# Shaping a nanobody around an aspartate and a leucine-rich patch

An aspartate sits just past a pair of glycines, where a loop leads into a helix of the archaeal nascent polypeptide-associated complex protein. Around it lie more acidic side chains and a nonpolar patch rich in leucine. This is the site our nanobody has to fit. Every complex described here is a model, and every binding outcome is a prediction drawn from those models, with nothing measured.

Target: MSKRFAGIKGLSGREALRLMQKMGVGVEELNNVEKVEIKMGPRKIIIENPKVAAIKLQGQIMYQITGGEIKEEEEKLEEQKETVLEEDVKLVAEQAGVSLEEARKALETSGGDLAQAILSLKEKK

Starting nanobody: DVQLQESGGGLVQAGGSLRLSCAASGSIFSLREIGWWRQAPGKEREFVARIHYGRPPRLADSVKGRFTISIDSAENTLALQMNRLKPEDTAVYYCFAVDGSLYWGQGTQVTVSS

Residues are numbered sequentially along each chain, without an antibody numbering scheme. The aspartate is the target's Asp113, and it forms salt bridges with the nanobody's Arg50 and Arg58 in CDR2, the second of three binding loops. In CDR1, Arg32 pairs with target Glu87 and Asp88, while CDR3 and the framework cover target Ala115 and Leu119.

All replacements are in the nanobody, and each mutant is built from and compared with the best design so far.

## The CDR2 tip and the CDR3 edge

What does Arg55→Leu do at the tip of CDR2?

Result: The mutant ranks better and becomes the best design so far. Arginine made a salt bridge with target Glu82 and a hydrogen bond to the backbone of Thr83. Leucine gives these up and rests against target Thr83 and Gly112. Nearby, the nanobody's Tyr53 gains contact with target Leu85 and a hydrogen bond to Asp88. A snug nonpolar fit may be worth more here than a charge pair that competes with water.

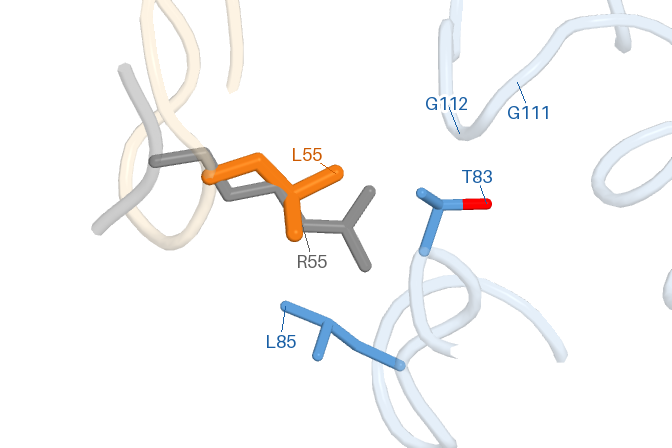
Arg55→Leu near target Thr83, Leu85 and Gly112, with the old binder laid onto the new pose, the old side chain gray, the new one orange and target residues blue. Dashes in these pictures mark polar contacts in a single prediction; the text follows the consensus of the predictions, so the two can differ.

How does Tyr53→Asp + Ser101→Phe + Leu102→Arg fare, spanning CDR2 and CDR3?

Result: It ranks far worse, and the model cannot place it reliably. Previously, Tyr53 lay against target Leu85 and Asp88, Ser101 hydrogen-bonded to target Gln95, and Leu102 covered target Ala115 and Leu119. An acid beside an acid, or arginine on a nonpolar patch, could each be costly.

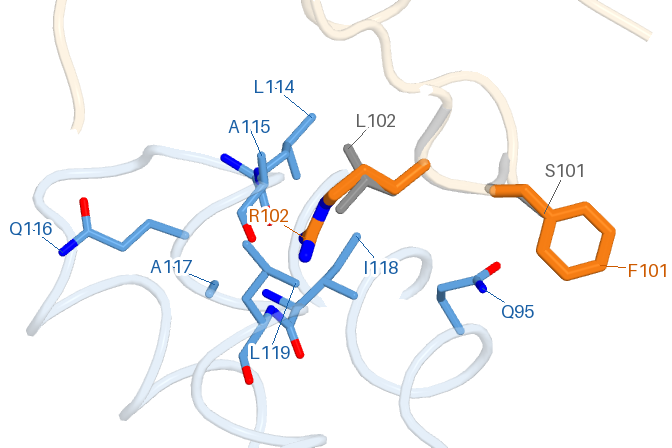
Ser101→Phe + Leu102→Arg laid onto the earlier pose, near target Gln95, Ala115 and Leu119.

What about Ser101→Ala alone, in CDR3?

Result: The ranking is about level, and the replacement is not kept. Serine hydrogen-bonded to target Gln95, and alanine still does so through its backbone, so the hydroxyl seems dispensable.

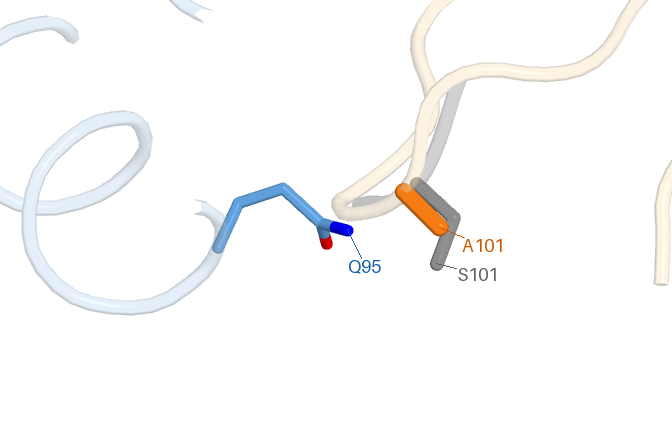
Ser101→Ala beside target Gln95.

## CDR2 and the acidic residues

What follows from Arg58→Glu, a charge reversal in CDR2?

Result: Binding is far less likely, by the model, and no convincing pose emerges. Arg58 formed a salt bridge with target Asp113. Glutamate probably turns that attraction into repulsion.

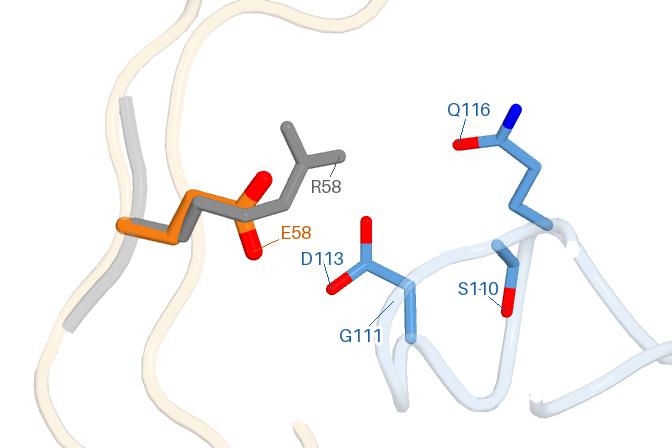
Arg58→Glu laid onto the earlier pose, near target Gly111, Asp113 and Gln116.

Where does Tyr53→Arg + Leu55→Phe + Gly100→Asp land, with changes in CDR2 and CDR3?

Result: This mutant ranks worse. Arg53 only grazes target Glu87, giving up tyrosine's hold on Leu85 and Asp88. Phe55 lies against target Glu82 and Thr83, away from Gly112, and Asp100 makes a backbone hydrogen bond to target Gln95.

The nanobody's Arg50 and His52 gain bonds to target Glu82, but His52 leaves target Leu114 and Arg58 loses its salt bridge to Asp113. The new polar contacts apparently do not repay the losses.

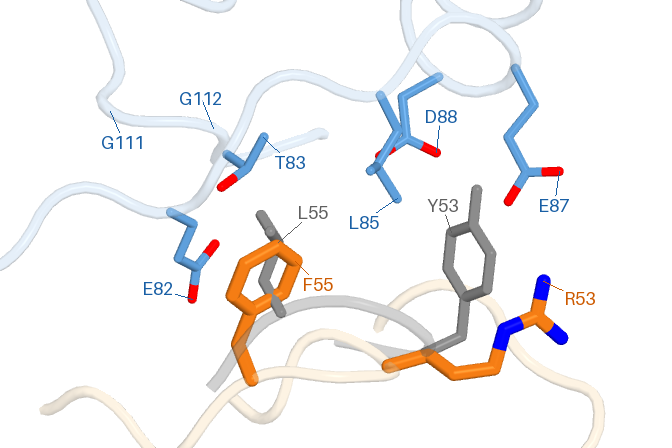
Leu55→Phe + Tyr53→Arg among target Glu82, Thr83, Leu85, Glu87 and Asp88.

## The helical face and its flanking loops

How does the model respond to Phe96→Glu + Asp99→Ser + Ser101→Ala, all in CDR3?

Result: It ranks the mutant better, and all three replacements carry forward. Phe96 lay against target Ala115, which Glu96 only brushes, and the nanobody's framework Trp37 now packs there. Ser99, like the aspartate before it, hardly meets target Leu91, and Ala101 just skims target Gln95.

Removing the ring may let Trp37 settle closer. Ser101→Ala made little difference alone, which points toward the other replacements without separating them.

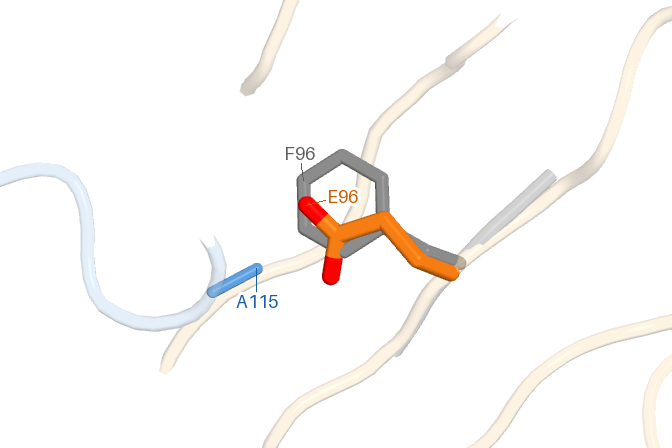
Phe96→Glu next to target Ala115.

What happens with Leu55→Asp in CDR2?

Result: The replacement is expected to hurt badly, and the model finds no dependable pose. Leucine rested on target Gly112. Aspartate is shorter, costly to strip of water, and probably unwelcome near so many target acids.

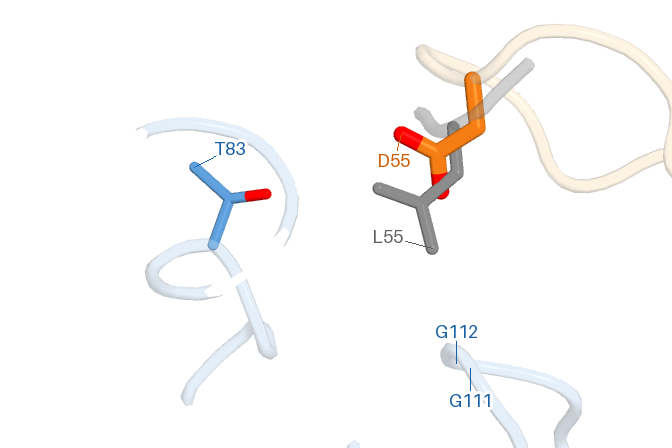
Leu55→Asp laid onto the earlier pose, near target Thr83, Gly111 and Gly112.

What comes of Arg32→Trp + Pro56→Leu + Ala101→Val, one in each binding loop?

Result: The mutant ranks far worse, with its placement unresolved. Arg32 made salt bridges with target Glu87 and Asp88, bonded to the Glu87 backbone and leaned on Leu91. Tryptophan cannot supply that charge. Pro56 and Ala101 only grazed target Gln80 and Gln95, so the arginine is the leading suspect, though it is not tested alone.

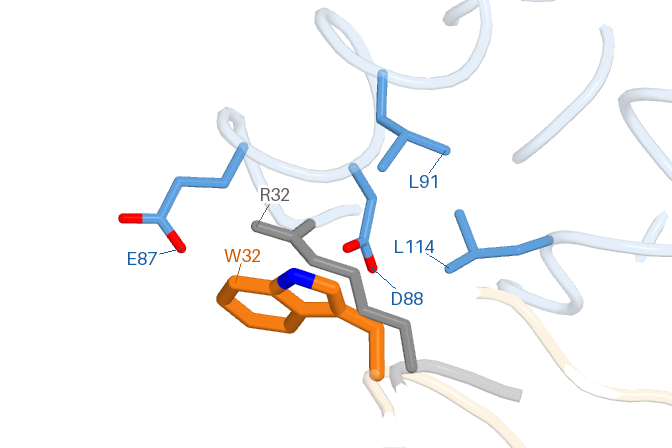
Arg32→Trp near target Glu87, Asp88, Leu91 and Leu114.

And Glu33→Asn + Glu96→Phe + Leu102→Gly, across CDR1 and CDR3?

Result: By the model, it is much less likely to bind, and no pose is trustworthy. Glu33 hydrogen-bonded to the backbone of target Leu114 and Ala115. Glycine removes the side chain with which Leu102 covered target Ala115 and Leu119, while Phe96 restores a ring beside Ala115. Their individual costs cannot be told apart.

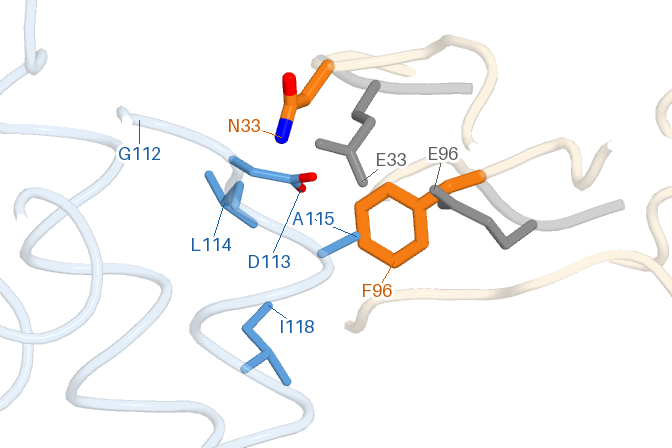
Glu33→Asn + Glu96→Phe around target Asp113, Leu114, Ala115 and Ile118.

## CDR2 against the target's loops

How does Tyr53→Lys + Leu55→His + Ala101→Gly compare, in CDR2 and CDR3?

Result: It ranks much worse. Lys53 finds no lasting partner where tyrosine engaged target Leu85 and Asp88. His55 rests on target Thr83 instead of Gly112, and Gly101 remains marginal at target Gln95. The pose shifts, bringing the nanobody's Glu96 onto target Ala115 and Leu102 onto target Ile118, but this seems too little to offset the changes in CDR2.

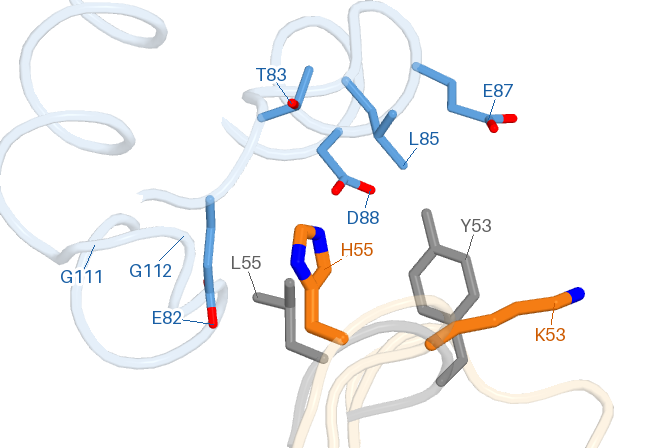
Leu55→His + Tyr53→Lys near target Thr83, Leu85, Asp88 and Gly112.

What is the effect of Arg50→Phe + Leu55→Lys + Gly100→Arg, in the same two loops?

Result: Together they are expected to hurt substantially. Phe50 still touches target Asp113 but loses arginine's salt bridge and its hydrogen bond to the Gly111 backbone. Lys55 trades packing on target Gly112 for a bond to the Thr83 backbone, and Arg100 keeps glycine's backbone bond to target Gln95.

As the pose moves, the nanobody's Arg58 takes over the bond to target Gly111, but Glu96 comes close to the like-charged Asp113. Its Arg32 and Tyr53 also slip off target Leu91 and Leu85. Adding positive charge elsewhere does not appear to make up for these losses.

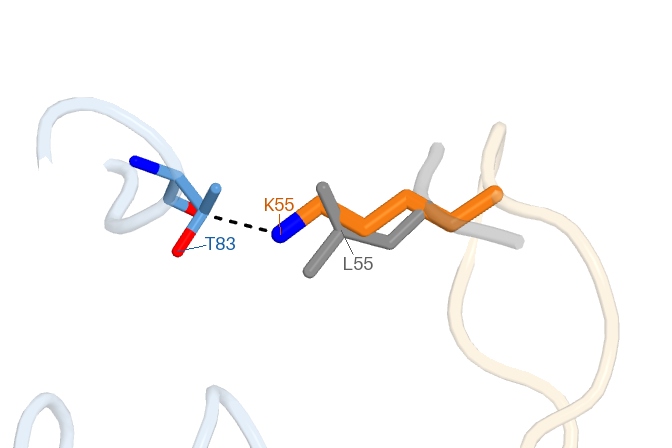
Leu55→Lys beside target Thr83, with the old binder laid onto the new pose.

What does Leu55→Ala do in CDR2?

Result: The ranking is far worse. Alanine loses leucine's contact with target Gly112 and finds no other. The nanobody's Tyr53 also drops its hydrogen bond to target Asp88, and Arg32 lets go of target Leu91 and the Glu87 backbone. Being nonpolar is evidently not enough: leucine's reach may help seat the neighboring loops.

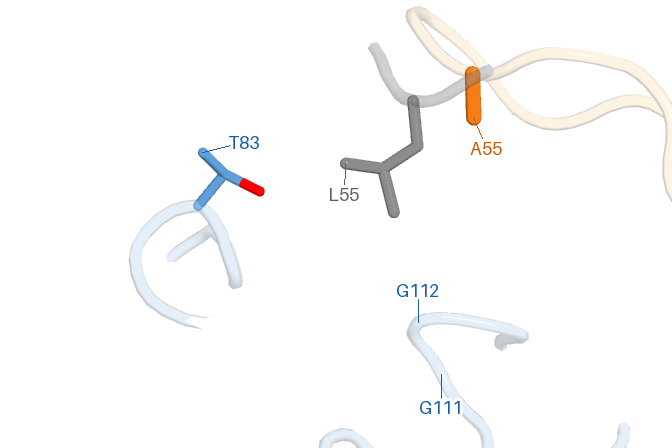
Leu55→Ala near target Thr83, Gly111 and Gly112.

How about Glu33→Asp + Tyr53→Pro + Leu102→Ala, spread over all three loops?

Result: This mutant is far less likely to bind, by the model, which settles on no clear pose. Asp33 keeps the charge but may fall short of the target's Leu114 and Ala115 backbone. Proline replaces the ring that met target Leu85 and Asp88, and alanine offers less cover for target Ala115 and Leu119. Any of these could contribute.

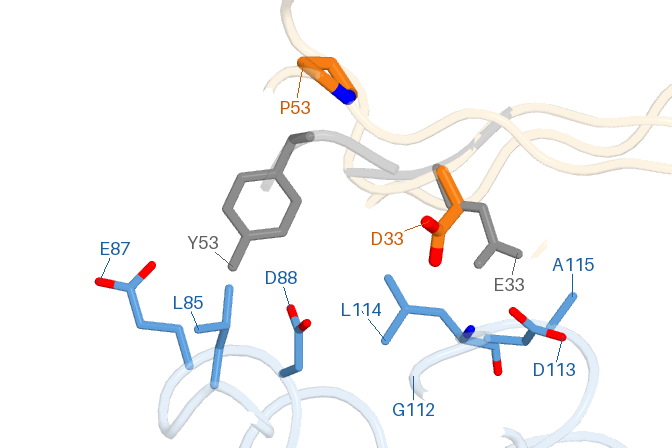
Glu33→Asp + Tyr53→Pro laid onto the earlier pose, near target Leu85, Asp88, Leu114 and Ala115.

What happens when the CDR2 tip receives Tyr53→Ser + Gly54→Arg + Pro56→Gly?

Result: The mutant ranks better, and all three replacements join the best design so far. Ser53 gives up tyrosine's contacts with target Leu85 and Asp88, but Arg54 now lies against Leu85, where glycine had no steady contact. Gly56 loses proline's faint touch on target Gln80.

The nanobody's Arg32 moves from target Leu91 to Leu114 and releases the Glu87 backbone, while its Glu96 and Leu102 gain packing on target Ala115 and Ile118. Arginine's long stem may take over tyrosine's role, with its charge suiting the acidic surroundings and Gly56 letting the loop adjust. The credit belongs to the combination.

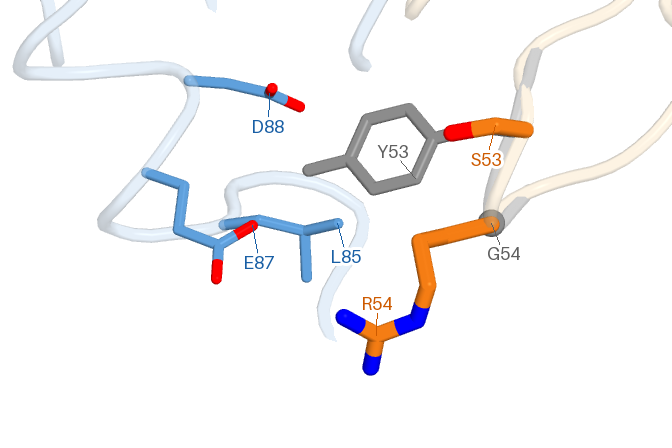
Tyr53→Ser + Gly54→Arg beside target Leu85, Glu87 and Asp88.

## CDR1 and its CDR2 neighbors

Where does Arg32→Tyr + Arg50→Tyr + Leu55→Asp rank, spanning CDR1 and CDR2?

Result: Far worse, and without a credible pose. The tyrosines cannot reproduce the salt bridges from Arg32 to target Glu87 and Asp88, or from Arg50 to target Asp113. Aspartate replaces a leucine that by now touches target Thr83, Leu85 and Gly112. Leu55→Asp was already very damaging alone, so the tyrosines' share is uncertain.

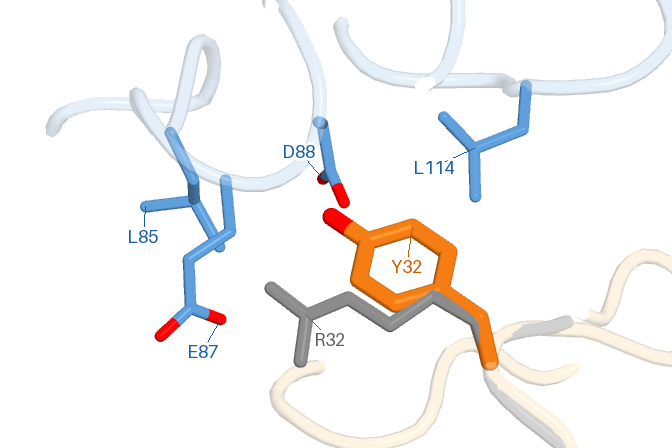
Arg32→Tyr laid onto the earlier pose, near target Glu87, Asp88 and Leu114.

What does Phe29→Ser change in CDR1?

Result: The ranking hardly moves, and Phe29 stays. Neither side chain holds a contact with the target. The nanobody's Val98 loses its packing on target Ala115, at no evident cost.

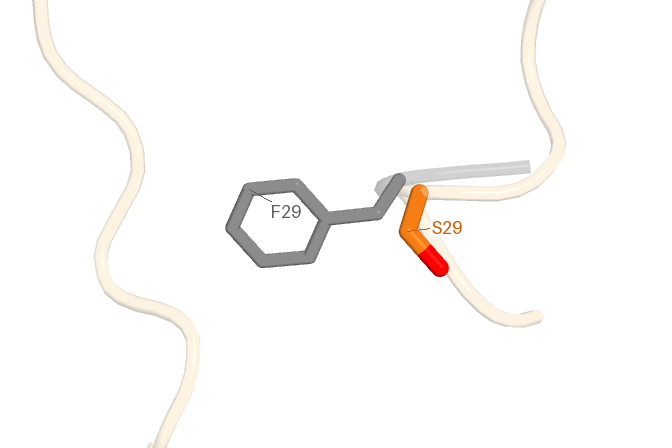
Phe29→Ser, with no target residue close enough to be drawn.

What about Glu33→Asn by itself, also in CDR1?

Result: It is expected to hurt greatly. Asparagine removes a negative charge close to target Asp113 and still touches Leu114, but it loses the hydrogen bonds to the Leu114 and Ala115 backbone. The nanobody's His52 also leaves target Leu114, and Arg58 parts from Asp113.

Backbone NH groups at the start of a helix lack partners within it, and a carboxylate suits them well. Glutamate probably caps this helix, a benefit that outweighs the nearby like charge.

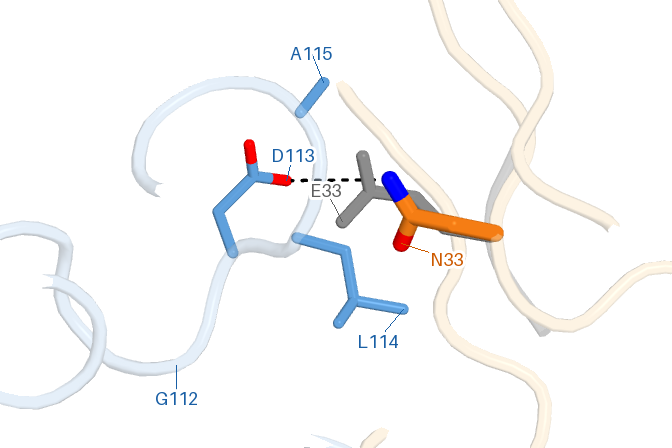
Glu33→Asn beside target Asp113, Leu114 and Ala115.

How does Glu33→Leu + Arg54→Tyr + Arg58→Gln fare, across CDR1 and CDR2?

Result: It ranks much worse, and the model cannot dock it with confidence. Leucine's side chain cannot hydrogen-bond to the target's Leu114 and Ala115 backbone, and glutamine cannot form a salt bridge with Asp113. Both fit the earlier single replacements at these positions. Whether Tyr54 could stand in for arginine on target Leu85 remains open.

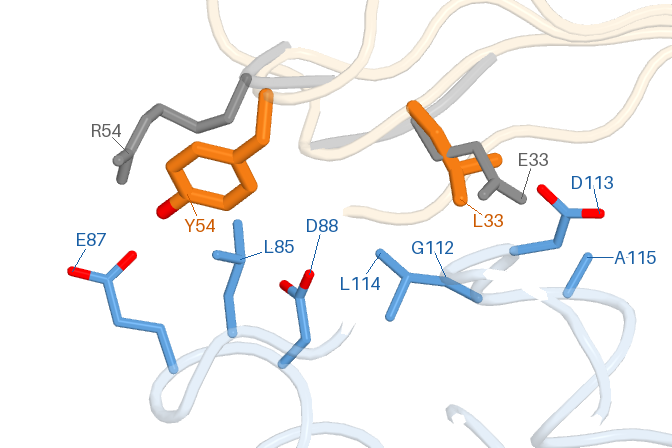
Glu33→Leu + Arg54→Tyr laid onto the earlier pose, near target Leu85, Asp113, Leu114 and Ala115.

What is the effect of Ile34→Val in CDR1?

Result: The mutant ranks about the same and is not adopted. Neither residue engages the target steadily, so trimming one carbon probably leaves the interface undisturbed.

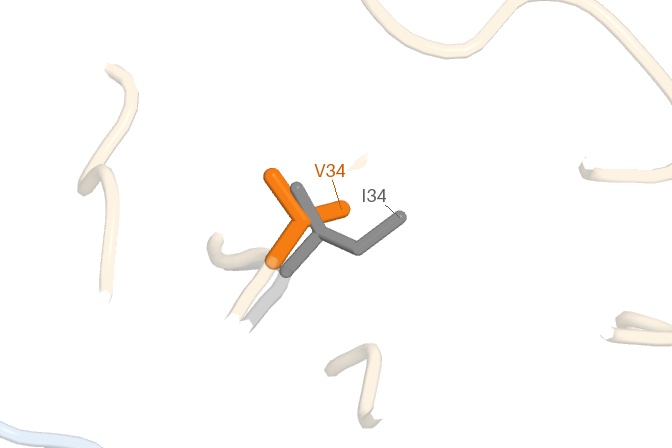
Ile34→Val, with no target residue near enough to be shown.

## The whole interface

The best design overall carries Tyr53→Ser + Gly54→Arg + Arg55→Leu + Pro56→Gly + Phe96→Glu + Asp99→Ser + Ser101→Ala. It ranks far better than the start, although the model is only moderately confident of its interface.

Final nanobody: DVQLQESGGGLVQAGGSLRLSCAASGSIFSLREIGWWRQAPGKEREFVARIHSRLGPRLADSVKGRFTISIDSAENTLALQMNRLKPEDTAVYYCEAVSGALYWGQGTQVTVSS

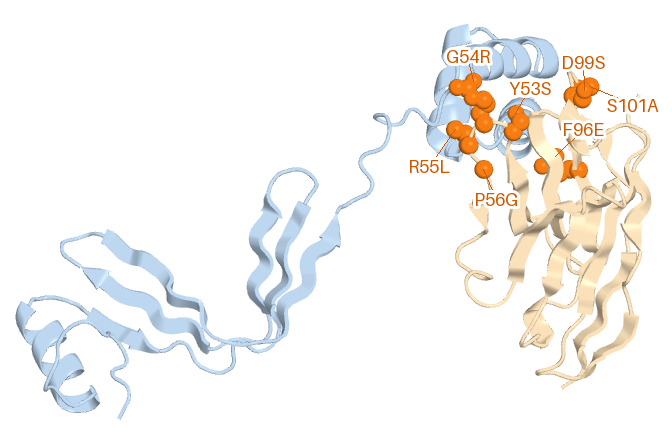
The final complex, with the target pale blue, the binder pale orange and side chains that differ from the start as orange spheres.

## What this target wants

The predictions favor positive charge placed directly against the target's acids: nanobody Arg50 and Arg58 at Asp113, and Arg32 at Glu87 and Asp88, which His52 also bonds to. The evidence is clearest for Arg58, since Arg32 and Arg50 change only in combinations. Alongside them, nanobody position 33 favors glutamate, which reaches the backbone of target Leu114 and Ala115.

At the CDR2 tip, the model prefers leucine at position 55 against target Thr83, Leu85 and Gly112, with a long side chain such as Arg54 also covering Leu85. Nonpolar Trp37, Val98, Leu102 and Trp104 on the nanobody cover the target's patch of Leu91, Leu114, Ala115, Ile118 and Leu119. Serine or alanine serves at nanobody position 101, and positions 29 and 34 tolerate the smaller residues tried.

The predictions argue against acids at nanobody positions 55 and 58, shrinking Leu55 to alanine, and replacing Glu33 merely because it sits near another acid. Shortening or charging Leu102 also looks risky, though that evidence comes only from combined replacements.